Designing a minibinder for a bacterial CooT family nickel-binding protein

How does a small protein cover greasy side chains without stranding the polar groups beside them? This site on a bacterial CooT family nickel-binding protein combines a loop bearing phenylalanine and methionine, strands whose backbones offer hydrogen bonds, and charges of both signs.

The target sequence is MCLANIYQSGRAGKPLVKSVAYLRINGNRIVAENLTGETEVMQAKINEIDFMNSDVFVDELAPESSKYGIEERK

The starting 73-residue minibinder is QNSSGAVYFFIRRLMQYIQEGKEIMKKRGREKEFEKLVREIDPEILEPIKKEDEEEAMKAAERAMDRIAKLVQ

A model of the two together, with the target as the first chain:
């Protein structure tokens, strides 16, 4: 499977973004896009990438103040 | 494709390459050997991404894909 899940570092549980097909990283801005073209934008820094399992771990810069938090929906 | 997507495109392509190589090596009974290579690759890609060095990240991904191809052939 070439799809990735994005997780908040240090948090067990559900991913911030699921089934990511395209990931664009520009500074502190991460844009994740799935196969249906839906995009999620987050203010975060990449912490770790696990290529064996296609998992991406990020540190959101302000998760409580972020209006783009996907965790509110999942 | 675009300059803003260069890092993002090669990360996805590298992930595809790794998943395909993993399946091939798994069928050959060599998945553990393949995983050892990938664990070396993880930090090599991550470091330039954290430094926001798109050119170095792209070069690291290209070297990683070449190493995978040589192992899997």
């Amino acid at each position: 499977m070439c799809l990735a899940n994005i997780y908040q570092s240090g948090r067990a549980g559900k991913p911030l973004v699921k089934s990511v097909a395209y990931l664009r990283i520009n500074g502190n801005r991460i844009v994740a896009e799935n196969l249906t073209g839906e995009t999620e934008v987050m203010q975060a820094k990449i912490n770790e990438i696990d290529f064996m399992n296609s998992d991406v771990f990020v540190d959101e810069l302000a998760p409580e103040s972020s209006k783009y938090g996907i965790e509110e929906r999942k | 494709q675009n300059s803003s997507g260069a890092v993002y495109f090669f990360i996805r392509r590298l992930m595809q390459y790794i998943q395909e190589g993993k399946e091939i090596m798994k069928k050959r009974g060599r998945e553990k050997e393949f995983e050892k290579l990938v664990r070396e690759i993880d930090p090599e890609i991550l470091e330039p991404i954290k430094k926001e060095d798109e050119e170095e990240a792209m070069k690291a991904a290209e070297r990683a894909m070449d190493r995978i191809a040589k192992l899997v052939q």

Every structure and verdict here reflects a computer model's picture of the interface, and none was measured at the bench. Each candidate is built from and compared with the current lead, initially the starting design. Edits always refer to binder residues.

1. What does Tyr8→Met + Glu35→Tyr + Glu52→Tyr do? It is predicted to be severely damaging. In the current lead, binder Tyr8 rests against target Tyr22, Leu23 and Arg24, binder Glu35 meets target Met52, and binder Glu52 grazes target Gly27. The candidate cannot be placed reliably, so its contacts are unknown and no single edit takes the blame.

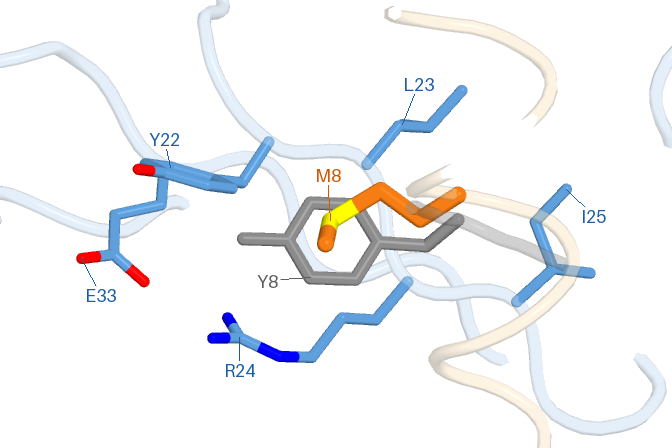
Binder Tyr8→Met is shown near target Tyr22, Leu23 and Arg24, with the old side chain gray, the new one orange and target residues blue. The close-ups each come from a single predicted structure, whose polar contacts are dashed; the discussion ignores those that don't recur across predictions.

2. How does Ser4→Gly + Arg12→Asn + Gln19→Glu + Leu46→Lys fare? Predicted affinity decreases sharply, and no dependable complex emerges. Binder Leu46 normally lies along target residues Ile46 to Ile49, while binder Gln19 hydrogen-bonds to target Ser54 and the backbone of target Phe51 and Met52. New charges at these contacts may be costly to strip of water.

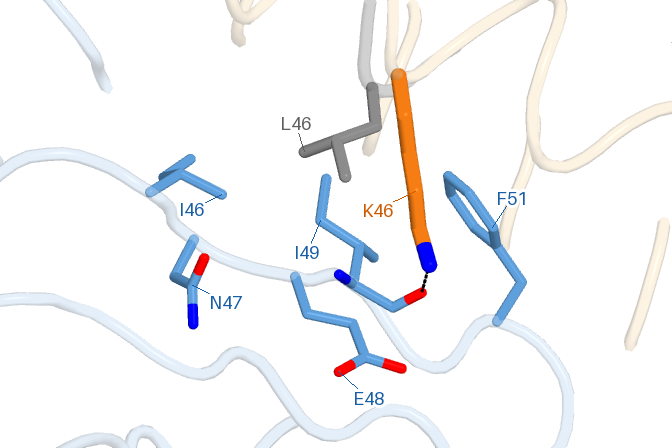
Binder Leu46→Lys appears beside target Ile46, Asn47, Glu48 and Ile49.

3. What follows from Phe9→Tyr + Glu35→Tyr + Glu52→Asp? The set is predicted to be tolerated, but is not kept. Binder Tyr9 gains contact with target Tyr22 as binder Arg12 loses it. Binder Tyr35 still meets target Met52, and binder Asp52 still skims target Gly27, so the changes may roughly balance.

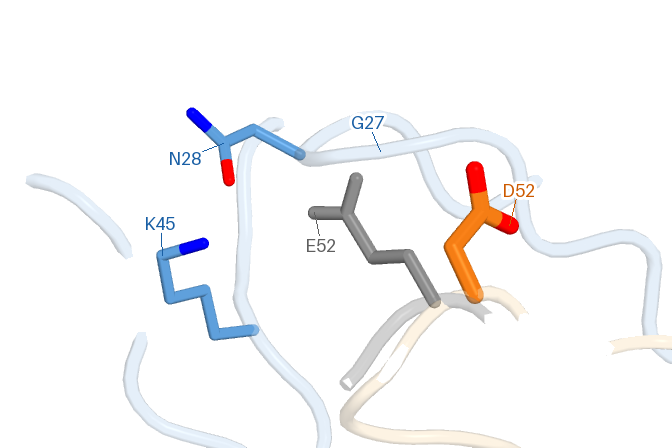
Binder Glu52→Asp is drawn with target Gly27, Asn28 and Lys45.

4. Does Tyr8→Met + Ile11→Ser make a difference? Predicted affinity is about level, and the current lead stays. Binder Met8 only brushes target Leu23 and Ile25, and binder position 11 gives up its faint contacts. With Met8 and Tyr35 each accepted in the binder, the first candidate's decline probably reflects Glu52→Tyr or the combination.

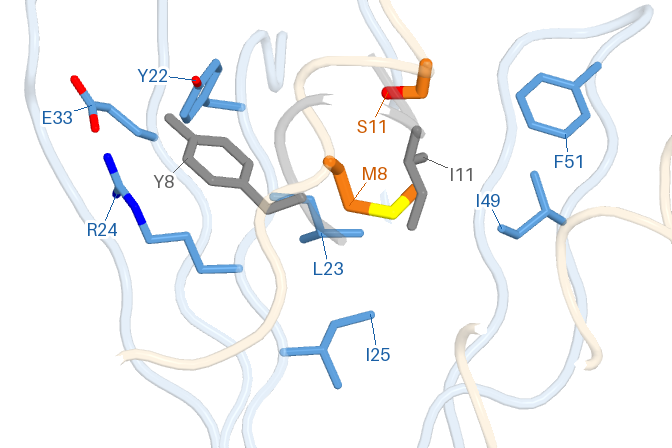
Binder Tyr8→Met + Ile11→Ser is shown with target Tyr22, Leu23, Ile25 and Phe51.

5. What about Ile11→Trp + Leu14→Ile + Ile45→Arg + Leu46→Ile? These edits are predicted to diminish binding greatly, leaving the binder's placement uncertain. Binder Leu14 and Ile45 both press against target Phe51 in the current lead. A charged arginine or bulky tryptophan near that ring could disrupt its nonpolar surroundings.

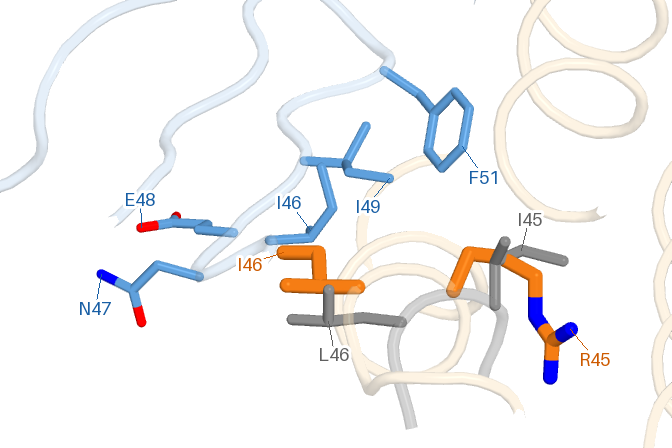
Binder Ile45→Arg + Leu46→Ile is overlaid on the earlier design's pose near target Ile46, Ile49 and Phe51.

6. How does Tyr8→Glu + Gln19→Ile + Asp42→Asn + Ile45→Val compare? It is inferior by the score. Binder Glu8 forms a salt bridge with target Arg24, and binder Asn42 removes a negative charge near target Asp50. However, binder Ile19 exchanges glutamine's hydrogen bonds for contact with target Cys2, and binder Val38 leaves target Phe51. The losses may outweigh the improved charge pairing.

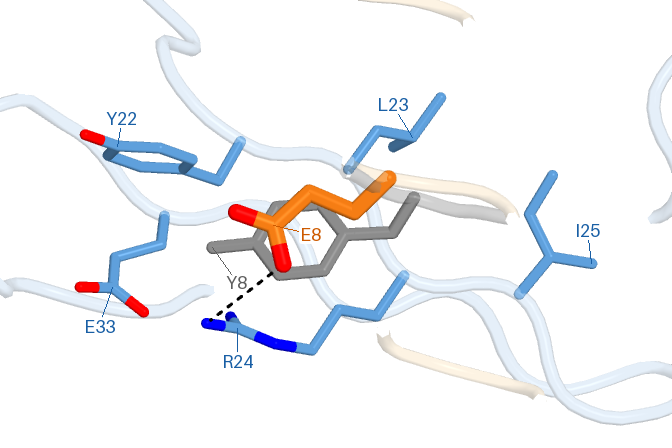
Binder Tyr8→Glu appears with target Tyr22, Leu23 and Arg24.

7. What comes of Gln1→Asn + Arg12→Leu + Lys50→Leu + Ala61→Ile? The candidate is roughly equal by the score and is set aside. Binder Leu50 loses lysine's hydrogen bond to the backbone of target Asn47. Binder Leu12 settles against target Tyr22 and Leu23, and binder Tyr8 reaches target Ile25 and Ile46, perhaps compensating. Binder positions 1 and 61 make no lasting target contact.

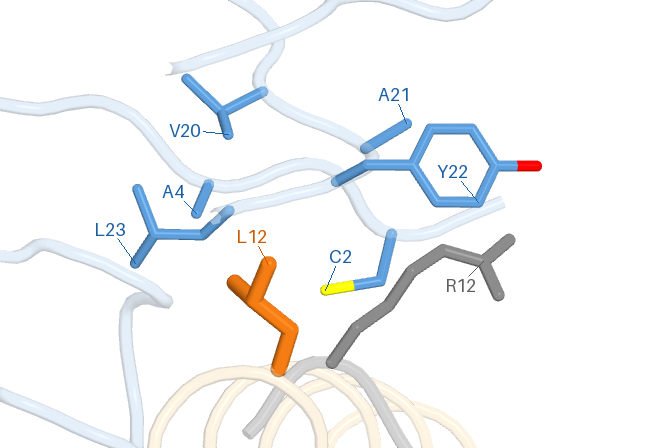
Binder Arg12→Leu is drawn near target Ala21, Tyr22 and Leu23.

8. What is the effect of Leu14→Glu + Phe34→Tyr + Ile49→Met? Predicted affinity decreases steeply, with no trustworthy arrangement of the pair. The original residues touch nonpolar target side chains: Phe51, Met52, and the Ile25 and Ile46 pair, respectively. A carboxylate against the phenylalanine ring is a plausible cause, though it is not tested alone.

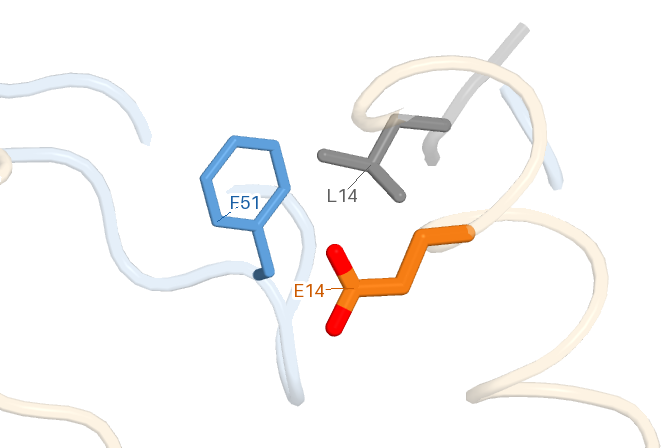
Binder Leu14→Glu is overlaid on the earlier design's pose beside target Phe51.

9. Does Ser4→Pro + Tyr8→Val change matters? The pair is predicted to be tolerated, without displacing the current lead. Binder Val8 retains only target Arg24 among tyrosine's partners, and binder position 4 loses contacts that were already marginal. Again, the aromatic ring at binder position 8 seems dispensable.

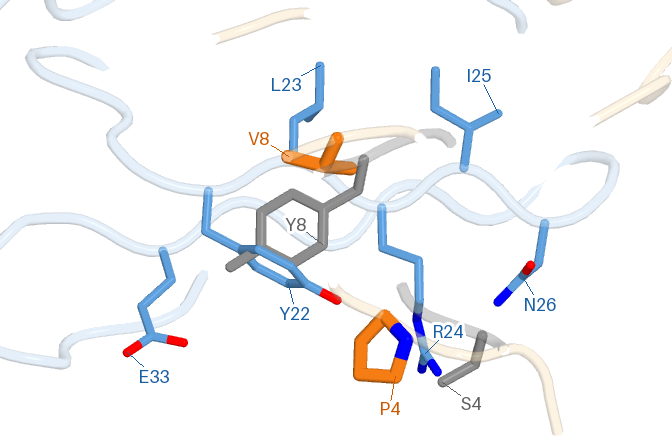
Binder Ser4→Pro + Tyr8→Val is shown along target residues Tyr22 to Asn26.

10. What happens with Met15→Leu + Asp42→Ser? This pair is predicted to boost binding and becomes the current lead. Binder Leu15 keeps target Ala4 and Phe51 and adds target Cys2 and Ser54. Binder Ser42 gives up a hydrogen bond but stays against target Phe51, and binder Ala6 gains a backbone hydrogen bond with target Ile25. Fuller packing, relief of repulsion from target Asp50, or both could explain the gain.

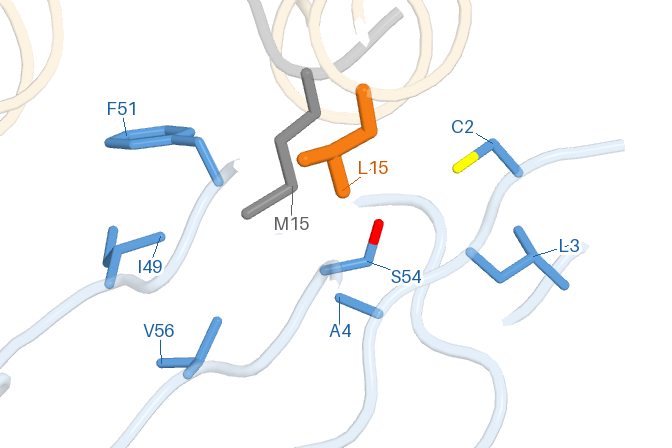
Binder Met15→Leu appears among target Cys2, Ala4, Phe51 and Ser54.

11. How does Phe9→Tyr + Leu15→Arg + Glu35→Phe + Glu52→Ala perform? It is far inferior by the score and yields no credible complex. Arginine probably suits the largely nonpolar niche of binder Leu15 poorly. Alanine also removes the side chain of binder Glu52, which in the current lead hydrogen-bonds to the backbone of target Gly27.

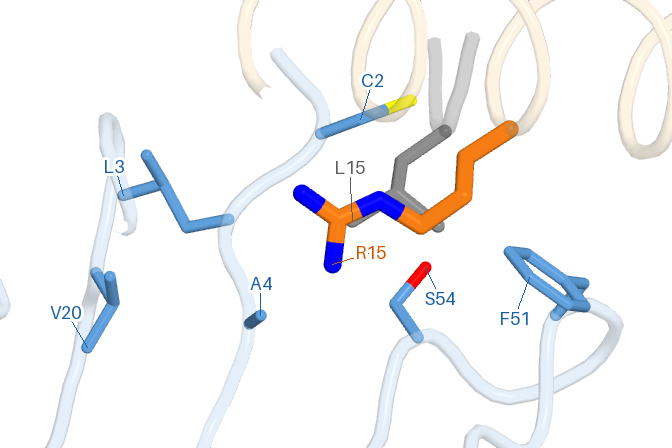
Binder Leu15→Arg is drawn with target Cys2, Ala4, Phe51 and Ser54.

12. What does Arg12→Ile + Ser42→Arg + Leu46→Tyr bring? The combination is predicted to be highly damaging, and its bound geometry is unresolved. Isoleucine's side chain cannot reproduce the hydrogen bond from binder Arg12 to target Tyr22. Larger residues at binder positions 42 and 46 may also crowd target Phe51, Glu48 and Ile49.

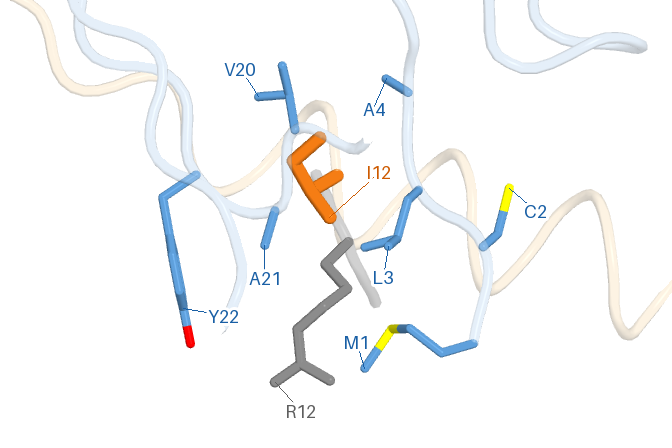
Binder Arg12→Ile is shown near target Val20, Ala21 and Tyr22.

13. How does Ala6→Glu + Phe10→Pro + Ile11→Leu + Arg12→Lys turn out? Predicted affinity increases, and all four edits carry forward. Binder Glu6 trades a backbone hydrogen bond with target Ile25 for a salt bridge with target Arg24. Binder Pro10 and Leu11, at previously idle positions, meet target Tyr22 and Leu23, respectively. The backbones of binder Leu11 and Lys12 now hydrogen-bond to that of target Ala21, suggesting that the edits together fit this segment more closely to the target strand.

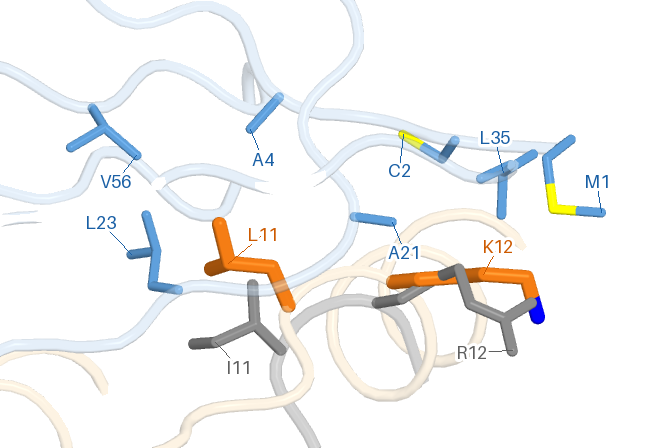
Binder Ile11→Leu + Arg12→Lys appears with target Met1, Ala21, Leu23 and Leu35.

14. What results from Leu14→Ile + Gln19→Lys + Lys22→Arg? The trio is predicted to be advantageous and joins the current lead. Before and after, these positions touch target Phe51, Cys2 and Met52, respectively, so the contacts do not explain the improvement.

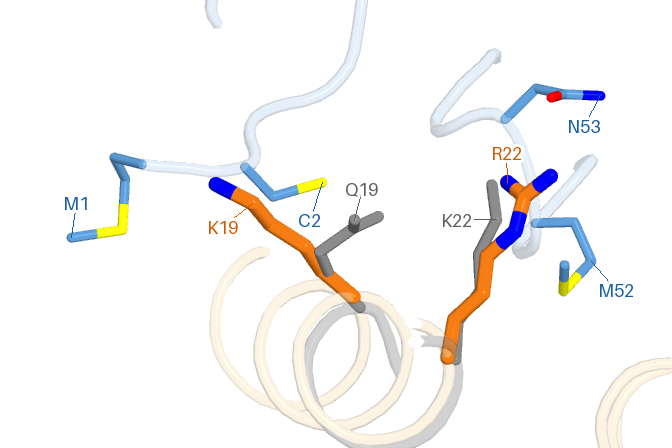
Binder Gln19→Lys + Lys22→Arg is drawn beside target Cys2 and Met52.

15. Where does Val38→Glu + Ile45→Val + Lys50→Leu stand? It is predicted to diminish binding sharply. Binder Glu38 puts a charge against target Met52, binder Arg22 loses that methionine, and binder Leu50 drops the hydrogen bond to target Asn47. Binder Val45 still touches target Phe51. Since Lys50→Leu is accepted in candidate 7, the charge is a likelier culprit, though the smaller valine may contribute.

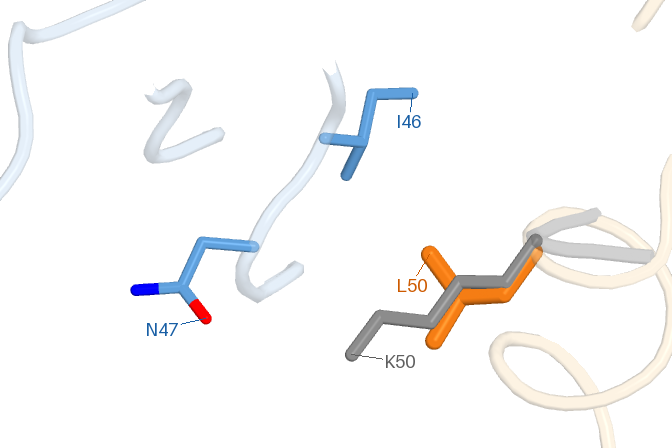
Binder Lys50→Leu is shown with target Ile46 and Asn47.

16. And what of Ile49→Val + Ala69→Glu? Predicted affinity decreases. Binder position 49 only grazes the target in either form, and binder position 69 has no stable contact with it. Binder Pro10 loses target Tyr22 while binder Phe9 gains target Leu23, leaving the cause unclear.

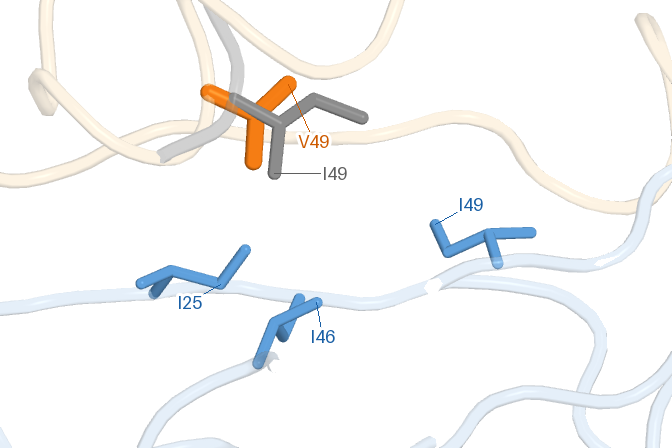
Binder Ile49→Val appears near target Ile25, Ile46 and Ile49.

17. How does Lys12→Arg + Arg22→Ala + Leu46→Asp + Glu52→Asp do? The set is predicted to be damaging. Binder Arg12 preserves the backbone bond with target Ala21, but binder Ala22 loses target Met52, and the shorter binder Asp52 loses the hydrogen bond to target Gly27. Binder Asp46 swaps leucine's packing for a hydrogen bond to the backbone of target Ile49, apparently too little compensation.

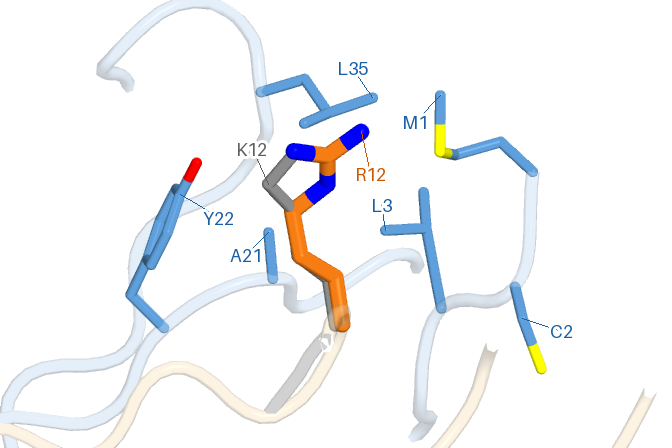
Binder Lys12→Arg is drawn with target Met1, Ala21, Tyr22 and Leu35.

The best design overall is candidate 14, which also carries the edits of candidates 10 and 13 and is far superior to the start by the score.

Its sequence is QNSSGEVYFPLKRILQYIKEGREIMKKRGREKEFEKLVREISPEILEPIKKEDEEEAMKAAERAMDRIAKLVQ

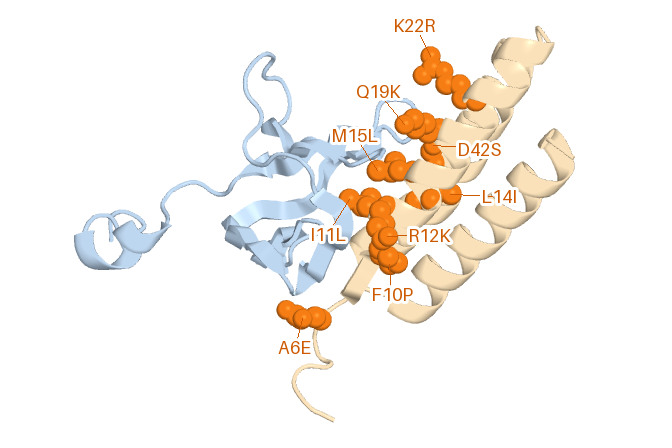
The final complex shows the target in pale blue and the binder in pale orange, with side chains that differ from the start as orange spheres.

What does this target want? The predictions favor mostly nonpolar cover for its loop. In the confidently modelled final interface, binder Ile14, Leu15, Ile18 and Ile45 surround target Phe51, joined by the small, neutral binder Ser42. Binder Ile18, Phe34 and Val38 meet target Met52, alongside the long side chains of binder Arg22 and Glu35.

They also favor backbone pairing, with binder Val7, Phe9, Leu11 and Lys12 running along target Ile25, Leu23 and Ala21, and binder Pro10 against target Tyr22. Elsewhere, binder Leu46 covers target Glu48 and Ile49, while the long, polar binder Lys50 and Glu52 reach the target backbone at Asn47 and Gly27. Binder positions 8 and 35 accept some variation, at least in the starting design.

The predictions argue against charges at binder positions 14, 15, 38, 45 and 46, and against bulky replacements at 42 and 46. Each warning remains an inference, because these edits always come with others.